# Editing a nanobody against a YheU family protein

The target was a YheU family protein from Gammaproteobacteria.

Target sequence: MENLIEVPWDQLAEDTLQRLVEEFVTRDGTDYGEQEIELSRKVSQVVAGIKKKEYLIVYDQEMDSVHIVTAQQWRAAGG

Starting nanobody, numbered sequentially rather than by an antibody scheme: EVQLVESGGGLVQPGGSLRLSCAASGFAISDRGTSWVRQAPGKGLEWIGRIVRDGIALYNPSLKSLVTISRDNSKNTLYLQMNSLRAEDTATYYCATNSGGGMPGGLDYWGQGTTVTVSS

This is the structural model for those sequences.
């Protein structure tokens, strides 16, 4: 989507970053409900991945919202 | 007609705290993001941060530890909490929004500003 702008991770407060990542890892319907340790581990992996640019935080100018994409999705969208 | 009115500025001692308000009219603050920007005397505009439509706050990293942006949708008001203020935080503080989405630099509607002076 041409209206996406990359947002550096350090523009978010730490607790906001963690909650955003939690929503991302649970959005695909992956069942973490009985395995909180596995969810916490995955969240930590994605946070680290954001700092390594394996995932990106993006601002959608059309929707005025923030979400996470993979680097592959970003490159496929012309990012 | 879109209007933004800042308030809460004044004189504060170094190390002090201050909460600024931005009352919005002509649009719902829950429907579009609104930003805080400041201008110190004799200097250019400095983006402080933005609360986006879904309520996530983005910050200038150099200011992130000193400020918090929040909003109260029922009062159609944006807030800027500032802590541990220093003389270099002396500035006129503006809230601003745009006609569509976007980051600072595309801001079309501005308030008149509220002046914060940090002085011993």
């Amino acid at each position: 989507m041409e209206n996406l702008i990359e947002v550096p991770w350090d523009q978010l407060a730490e607790d906001t970053l963690q909650r955003l990542v939690e929503e991302f890892v649970t959005r695909d319907g992956t069942d973490y409900g009985e395995q909180e340790i596995e969810l916490s581990r995955k969240v930590s992996q994605v946070v680290a991945g954001i700092k390594k640019k394996e995932y990106l935080i993006v601002y959608d100018q059309e929707m005025d919202s923030v979400h996470i994409v993979t680097a592959q999705q970003w490159r496929a969208a012309g990012g | 007609e879109v209007q933004l009115v800042e308030s809460g500025g004044g004189l504060v001692q170094p190390g002090g705290s201050l909460r600024l308000s931005c009352a919005a009219s002509g649009f719902a603050i829950s429907d579009r993001g609104t930003s805080w920007v400041r201008q110190a005397p004799g200097k250019g505009l400095e983006w402080i941060g933005r609360i986006v439509r879904d309520g996530i706050a983005l910050y200038n990293p150099s200011l992130k530890s000193l400020v918090t942006i929040s909003r109260d949708n029922s009062k159609n008001t944006l807030y800027l909490q500032m802590n541990s203020l220093r003389a270099e935080d002396t500035a006129t503080y503006y809230c601003a929004t745009n006609s569509g989405g976007g980051m600072p630099g595309g801001l079309d509607y501005w308030g008149q500003g509220t002046t914060v002076t940090v002085s011993s």

Every structure and outcome here was predicted, and none came from a measurement.

Variant 1. The edits p.Arg53Tyr and p.Leu58Lys in CDR2, with p.Gly101Arg in CDR3, were predicted to be severely damaging relative to the starting design. Binder Arg53 had lain against target Asp64 and hydrogen-bonded to it and to the Met63 backbone. Binder Leu58 had rested on target Leu12 and Val66, while Gly101 had only grazed target Gln61. The variant could not be placed reliably on the target. A charged lysine may have suited the nonpolar patch poorly, but the effects of the edits could not be separated. The starting design remained the current lead.

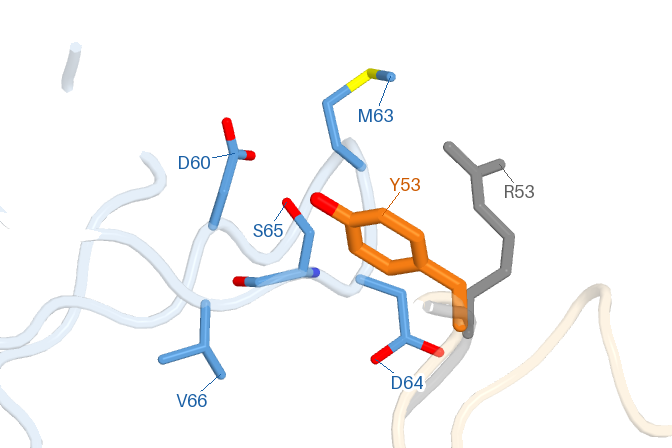
The p.Arg53Tyr edit overlaid on the earlier pose near target Met63, Asp64 and Ser65, with the old side chain gray, the new one orange and target residues blue. The close-ups each come from a single predicted structure, whose polar contacts are dashed; the discussion ignores those that don't recur across predictions.

Variant 2. Combining p.Asp54Ser and p.Ile56Met in CDR2 with p.Met103Trp in CDR3 gave a large predicted loss. In the current lead, these binder positions touched target Ser65, Val66 and Tyr59, respectively. No dependable complex emerged for the variant. The bulky tryptophan might have been hard to accommodate, though either CDR2 edit could also have been responsible. None was kept.

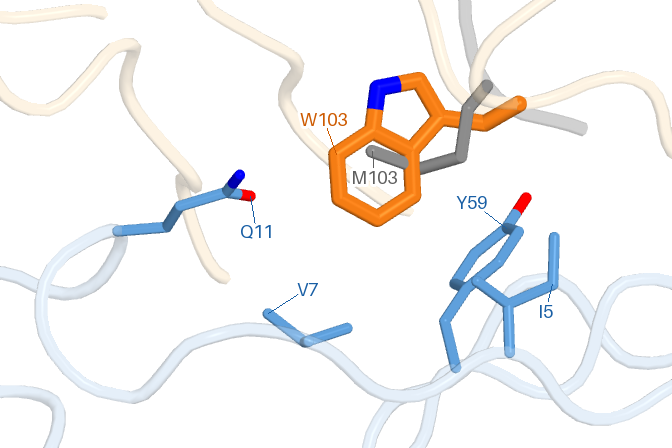
The p.Met103Trp edit with target Ile5, Val7, Gln11 and Tyr59.

Variant 3. The single CDR2 edit p.Val52Leu was predicted to strengthen binding. Valine had sat against target Tyr59, Asp64 and Val66. Leucine kept those neighbours and also reached target Ser65, while binder Asp54 lost its own contact with that serine. Leucine is one carbon larger and still nonpolar, so it probably filled the space more completely without burying a polar group. This variant became the current lead.

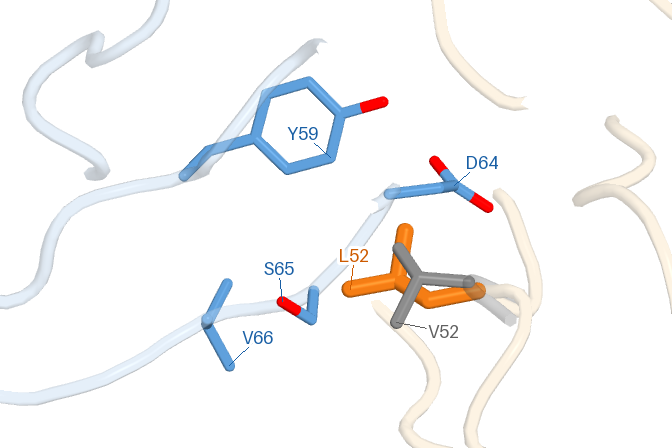
The p.Val52Leu edit among target Tyr59, Asp64, Ser65 and Val66.

Variant 4. With p.Arg50Tyr in CDR2, the nanobody came out far behind the current lead in the prediction. Binder Arg50 had formed a salt bridge with target Asp64, and the tyrosine variant had no trustworthy placement. A neutral aromatic ring cannot offset a carboxylate's charge as arginine does. Because the edit stood alone, it suggested that this charge pair was an important anchor. Arg50 was retained.

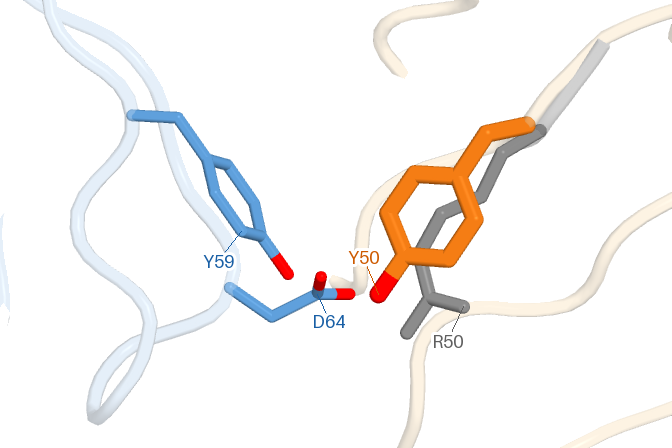
The p.Arg50Tyr edit overlaid on the earlier pose beside target Tyr59 and Asp64.

Variant 5. Together, the CDR2 edits p.Leu52Met, p.Arg53Phe and p.Ile56Lys were predicted to weaken binding greatly. Binder Leu52 had nestled against target Tyr59 and the strand from Asp64 to Val66, Arg53 had engaged target Asp64, and Ile56 had touched target Thr16 and Val66. The modelled complex was too uncertain to reveal new contacts. Removing a positive charge near the aspartate and adding one beside the valine were both plausible costs, but neither was isolated. The edits were dropped.

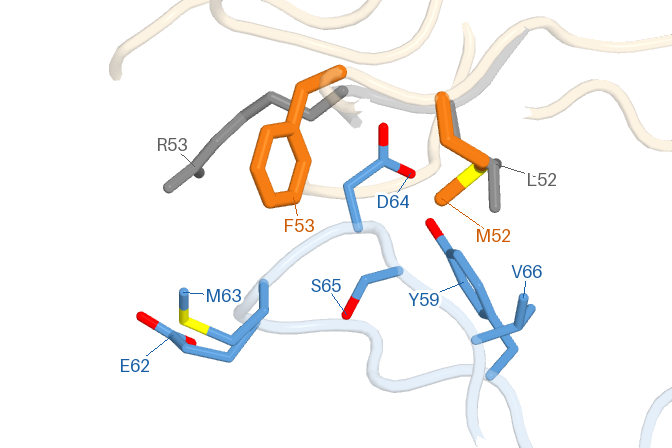
The p.Leu52Met and p.Arg53Phe edits overlaid on the earlier pose near target Tyr59 and Glu62 through Val66.

Variant 6. The CDR2 edits p.Arg53His, p.Leu58Ala and p.Tyr59Leu produced a large predicted loss. Binder Arg53 and Tyr59 had made main-chain hydrogen bonds with target Asp64 and Gln11, respectively, and Leu58 had leaned on target Leu12. No reliable arrangement was found afterwards. Main-chain bonds can in principle survive substitution, so altered side-chain fit, such as the gap left by alanine, was a possible cause. The current lead stood.

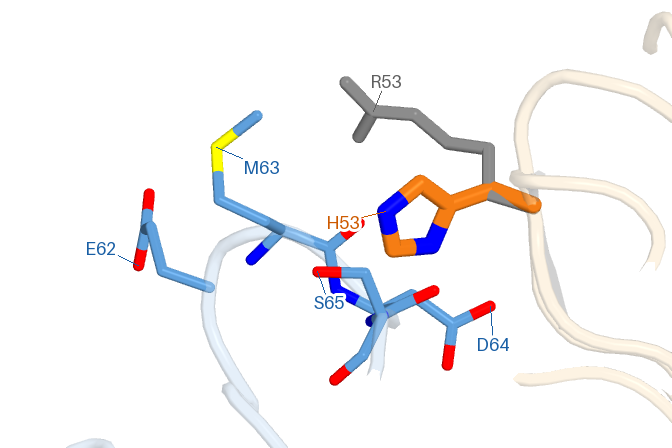
The p.Arg53His edit overlaid on the earlier pose near target Glu62, Met63, Asp64 and Ser65.

Variant 7. A design carrying p.Leu58His and p.Tyr59Asn in CDR2 and p.Gly101Tyr in CDR3 came out far behind in the prediction. Previously, binder Leu58 had met target Leu12, binder Tyr59 had bonded to the target Gln11 backbone, and Gly101 had lacked a consistent partner. The variant's position on the target was unresolved. Histidine may have been too polar for the leucine's site, although the accompanying edits left that uncertain. Nothing was carried forward.

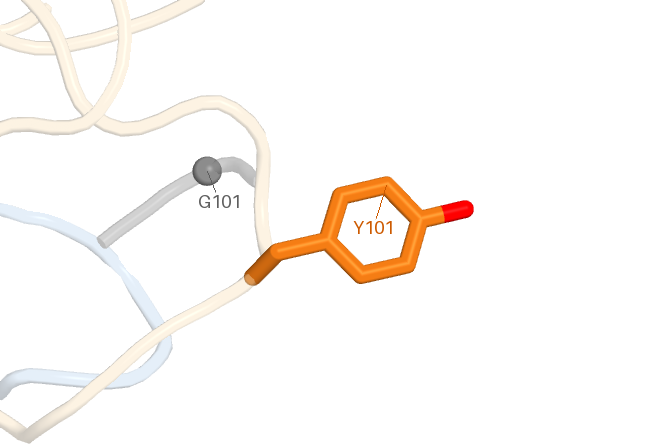
The p.Gly101Tyr edit overlaid on the earlier pose, with no target residue near enough to draw.

Variant 8. On its own, p.Gly101Ser in CDR3 was predicted to be tolerated, leaving the design about level with the current lead. Neither glycine nor serine made a lasting contact with the target. In this version of the loop, a small polar side chain apparently had room but nothing to engage. The current lead kept its glycine.

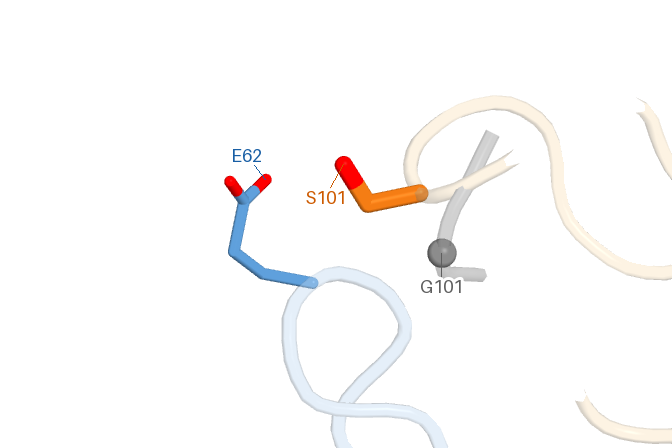
The p.Gly101Ser edit with target Glu62.

Variant 9. The CDR2 edit p.Leu52Asn was predicted to be highly damaging. Leucine had fitted against target Tyr59, Asp64, Ser65 and Val66, whereas asparagine yielded no credible complex. The two side chains are broadly similar in shape, which pointed to polarity as the problem: an amide pays to shed water, and an aromatic face and a valine offer little in return. Leu52 stayed.

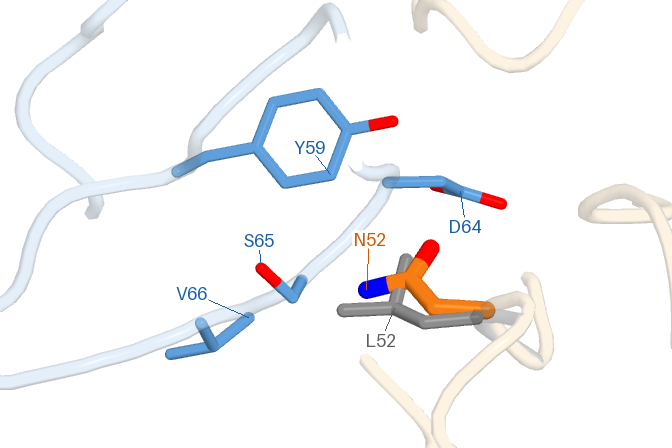
The p.Leu52Asn edit among target Tyr59, Asp64, Ser65 and Val66.

Variant 10. Making p.Arg53Met in CDR2 along with p.Gly101Leu and p.Gly102Ala in CDR3 was predicted to weaken binding sharply. Binder Arg53 had held target Asp64, Gly101 had no regular contact, and Gly102 had shared a backbone hydrogen bond with target Gln61. The variant could not be positioned with confidence. Glycine allows backbone angles that other residues resist, so CDR3 may have changed shape, but loss of the arginine could equally have mattered. The edits were discarded.

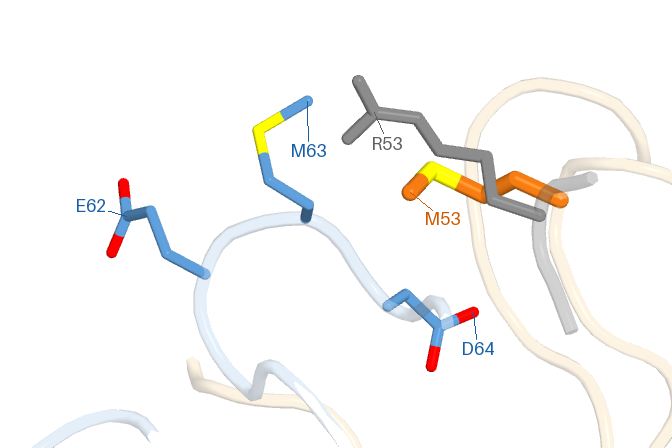
The p.Arg53Met edit overlaid on the earlier pose near target Glu62, Met63 and Asp64.

Variant 11. The CDR3 edits p.Gly100Arg, p.Met103Leu and p.Pro104Tyr were together predicted to be advantageous. Binder Met103 had merely brushed target Tyr59 and Gln61, but Leu103 settled against that tyrosine. Pro104 had made no persistent contact, whereas Tyr104 lay against target Gln11 and hydrogen-bonded to it, a double role that suits a ring bearing a hydroxyl. Position 100 had no steady partner before or after. Elsewhere, binder Leu58 gained contact with target Val7, and Ile56 lost target Thr16. The new contacts at 103 and 104 offered a likely explanation, though no edit could be credited individually. All three were carried into the new current lead.

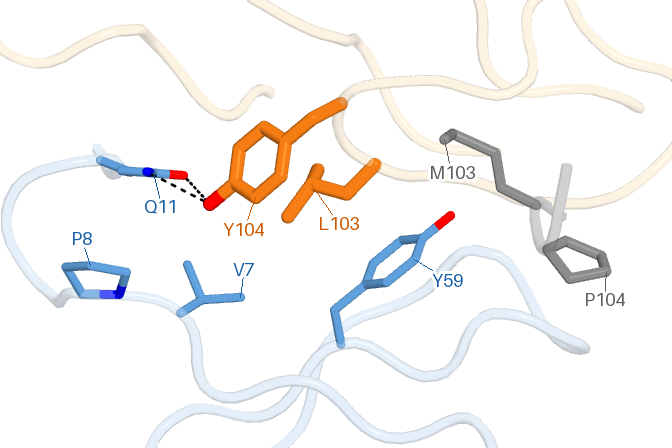
The p.Met103Leu and p.Pro104Tyr edits near target Val7, Pro8, Gln11 and Tyr59, with the old binder overlaid on the new pose.

Variant 12. Introducing p.Gly101Gln into CDR3 brought a predicted loss. In the current lead, the Gly101 backbone now hydrogen-bonded to target Gln61, but glutamine made no stable contact. Its neighbours suffered too: binder Gly102 lost its backbone bond to target Tyr59, Leu103 came away from that residue, and Tyr104 lost its hydrogen bond to target Gln11. The larger side chain probably shifted the loop. The serine tolerated earlier was smaller and had been tried before this position had a partner. Gly101 was kept.

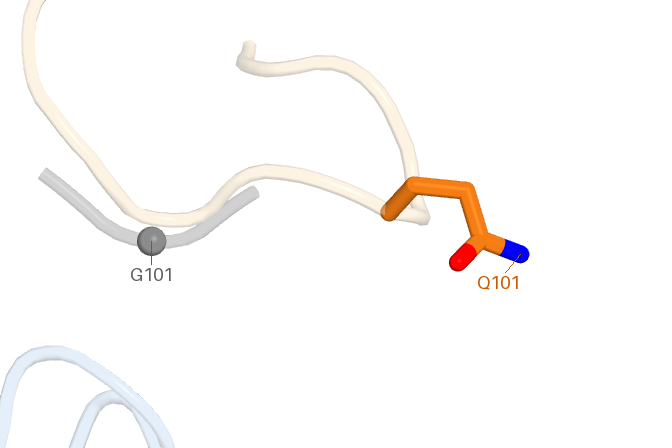
The p.Gly101Gln edit, with the old binder overlaid on the new pose and no target residue near enough to draw.

Variant 13. The CDR2 edit p.Leu58Val came out far behind in the prediction. Leucine had reached target Val7 and Leu12, while valine touched target Gln11 instead. Binder framework residue Trp47 lost its contact with Gln11, and Ile56 regained target Thr16. Hydrophobicity alone thus seemed insufficient here: the shorter valine, branched close to the backbone, apparently could not reach the nonpolar patch. Leu58 was retained.

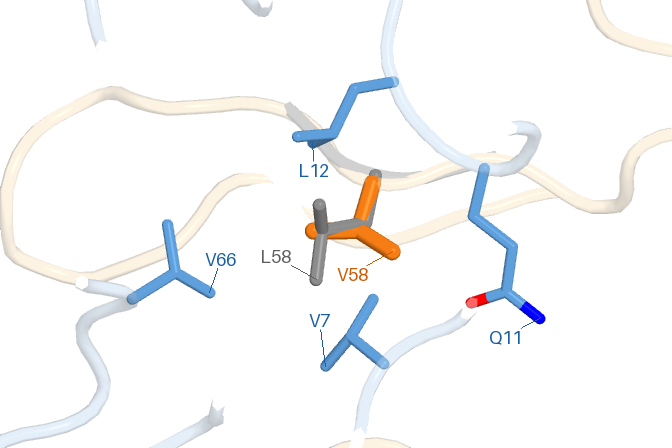
The p.Leu58Val edit with target Val7, Gln11, Leu12 and Val66.

Variant 14. For p.Leu52Glu in CDR2, the predicted loss was large. Leucine had covered target Tyr59, Asp64, Ser65 and Val66, and glutamate left no convincing bound arrangement. A carboxylate here would probably have been partly buried and repelled by target Asp64. Like the asparagine result, this argued for a nonpolar side chain, and the current lead was unchanged.

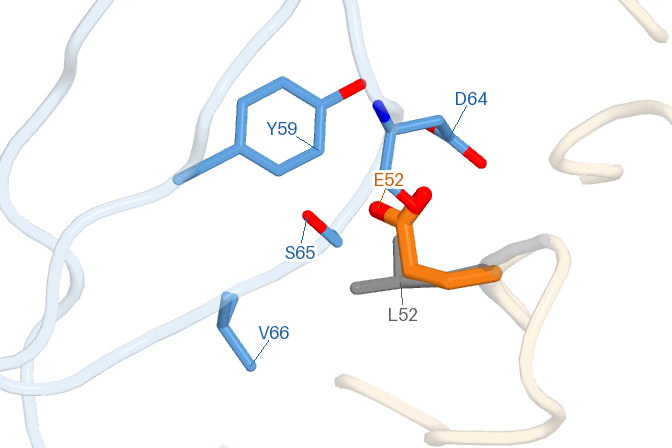
The p.Leu52Glu edit overlaid on the earlier pose among target Tyr59, Asp64, Ser65 and Val66.

Variant 15. In the binder's CDR2, p.Tyr59Lys was predicted to weaken binding. Tyrosine and lysine both made the same backbone-to-backbone hydrogen bond with target Gln11, so the contacts did not explain the difference. The edit was not adopted.

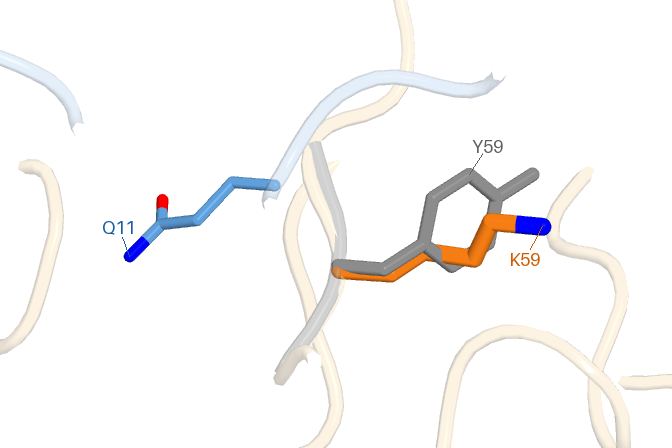
The binder's p.Tyr59Lys edit beside target Gln11.

Variant 16. At the same binder position, p.Tyr59Ser came out about even with the current lead in the prediction. The main-chain bond to target Gln11 again persisted. The aromatic ring therefore seemed dispensable, and the preceding loss more likely reflected something about lysine than the absence of tyrosine. The current lead kept Tyr59.

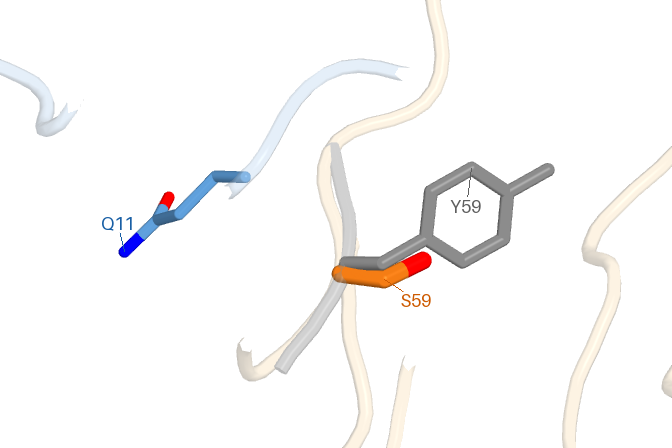
The binder's p.Tyr59Ser edit beside target Gln11.

Variant 17. The CDR2 edit p.Ile51Glu was predicted to be tolerated, with little change either way. Isoleucine had only skimmed target Asp64, and glutamate had no sustained contact. The contrast with glutamate at position 52 probably reflected direction, since adjacent side chains in a strand point opposite ways. The edit was not carried forward.

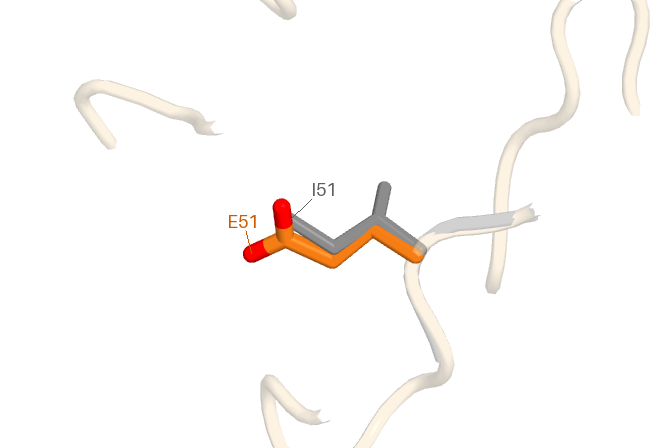
The p.Ile51Glu edit, with no target residue near enough to draw.

The best design overall was variant 11, which carried p.Val52Leu, p.Gly100Arg, p.Met103Leu and p.Pro104Tyr. It came out far ahead of the starting nanobody in the prediction, and its interface was modelled with confidence.

Final sequence: EVQLVESGGGLVQPGGSLRLSCAASGFAISDRGTSWVRQAPGKGLEWIGRILRDGIALYNPSLKSLVTISRDNSKNTLYLQMNSLRAEDTATYYCATNSRGGLYGGLDYWGQGTTVTVSS

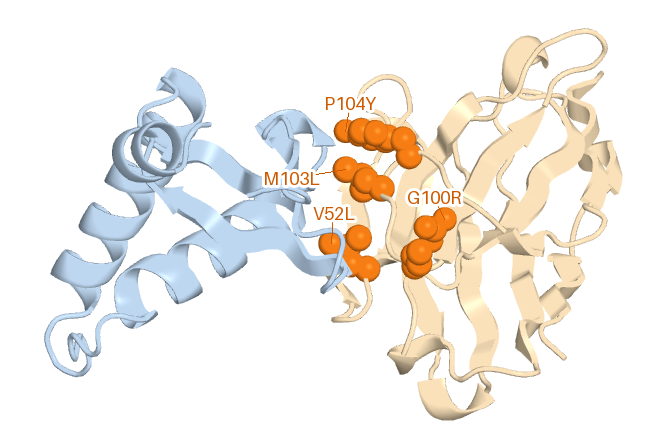
The whole final complex, with the target pale blue, the binder pale orange and side chains that differ from the start shown as orange spheres.

Against this target, the predictions favored a CDR2 with nonpolar side chains of sufficient reach and a well-placed positive charge. Leucine at binder position 52 fitted target Tyr59 and the Asp64 to Val66 strand, leucine at 58 reached target Val7 and Leu12, and Arg50 paired with target Asp64. The backbones of binder Gly33 and Arg53 also bonded to that aspartate, while Ile56 covered target Val66. Keeping Arg53 and Ile56 looked prudent, although they were only ever replaced alongside other edits.

Around target Asp10 to Leu12, support came from binder framework residues Trp47, Pro61 and Lys64 and from the backbone at position 59. In CDR3, the predictions favored glycines at 101 and 102 for backbone bonds, a nonpolar Leu103 against target Tyr59, and a hydrogen-bonding aromatic Tyr104 against target Gln11, the last two tested only as a set with Arg100. They disfavored asparagine or glutamate at 52, shortening Leu58 to valine, trading Arg50 for tyrosine, lysine at binder position 59, and glutamine at 101.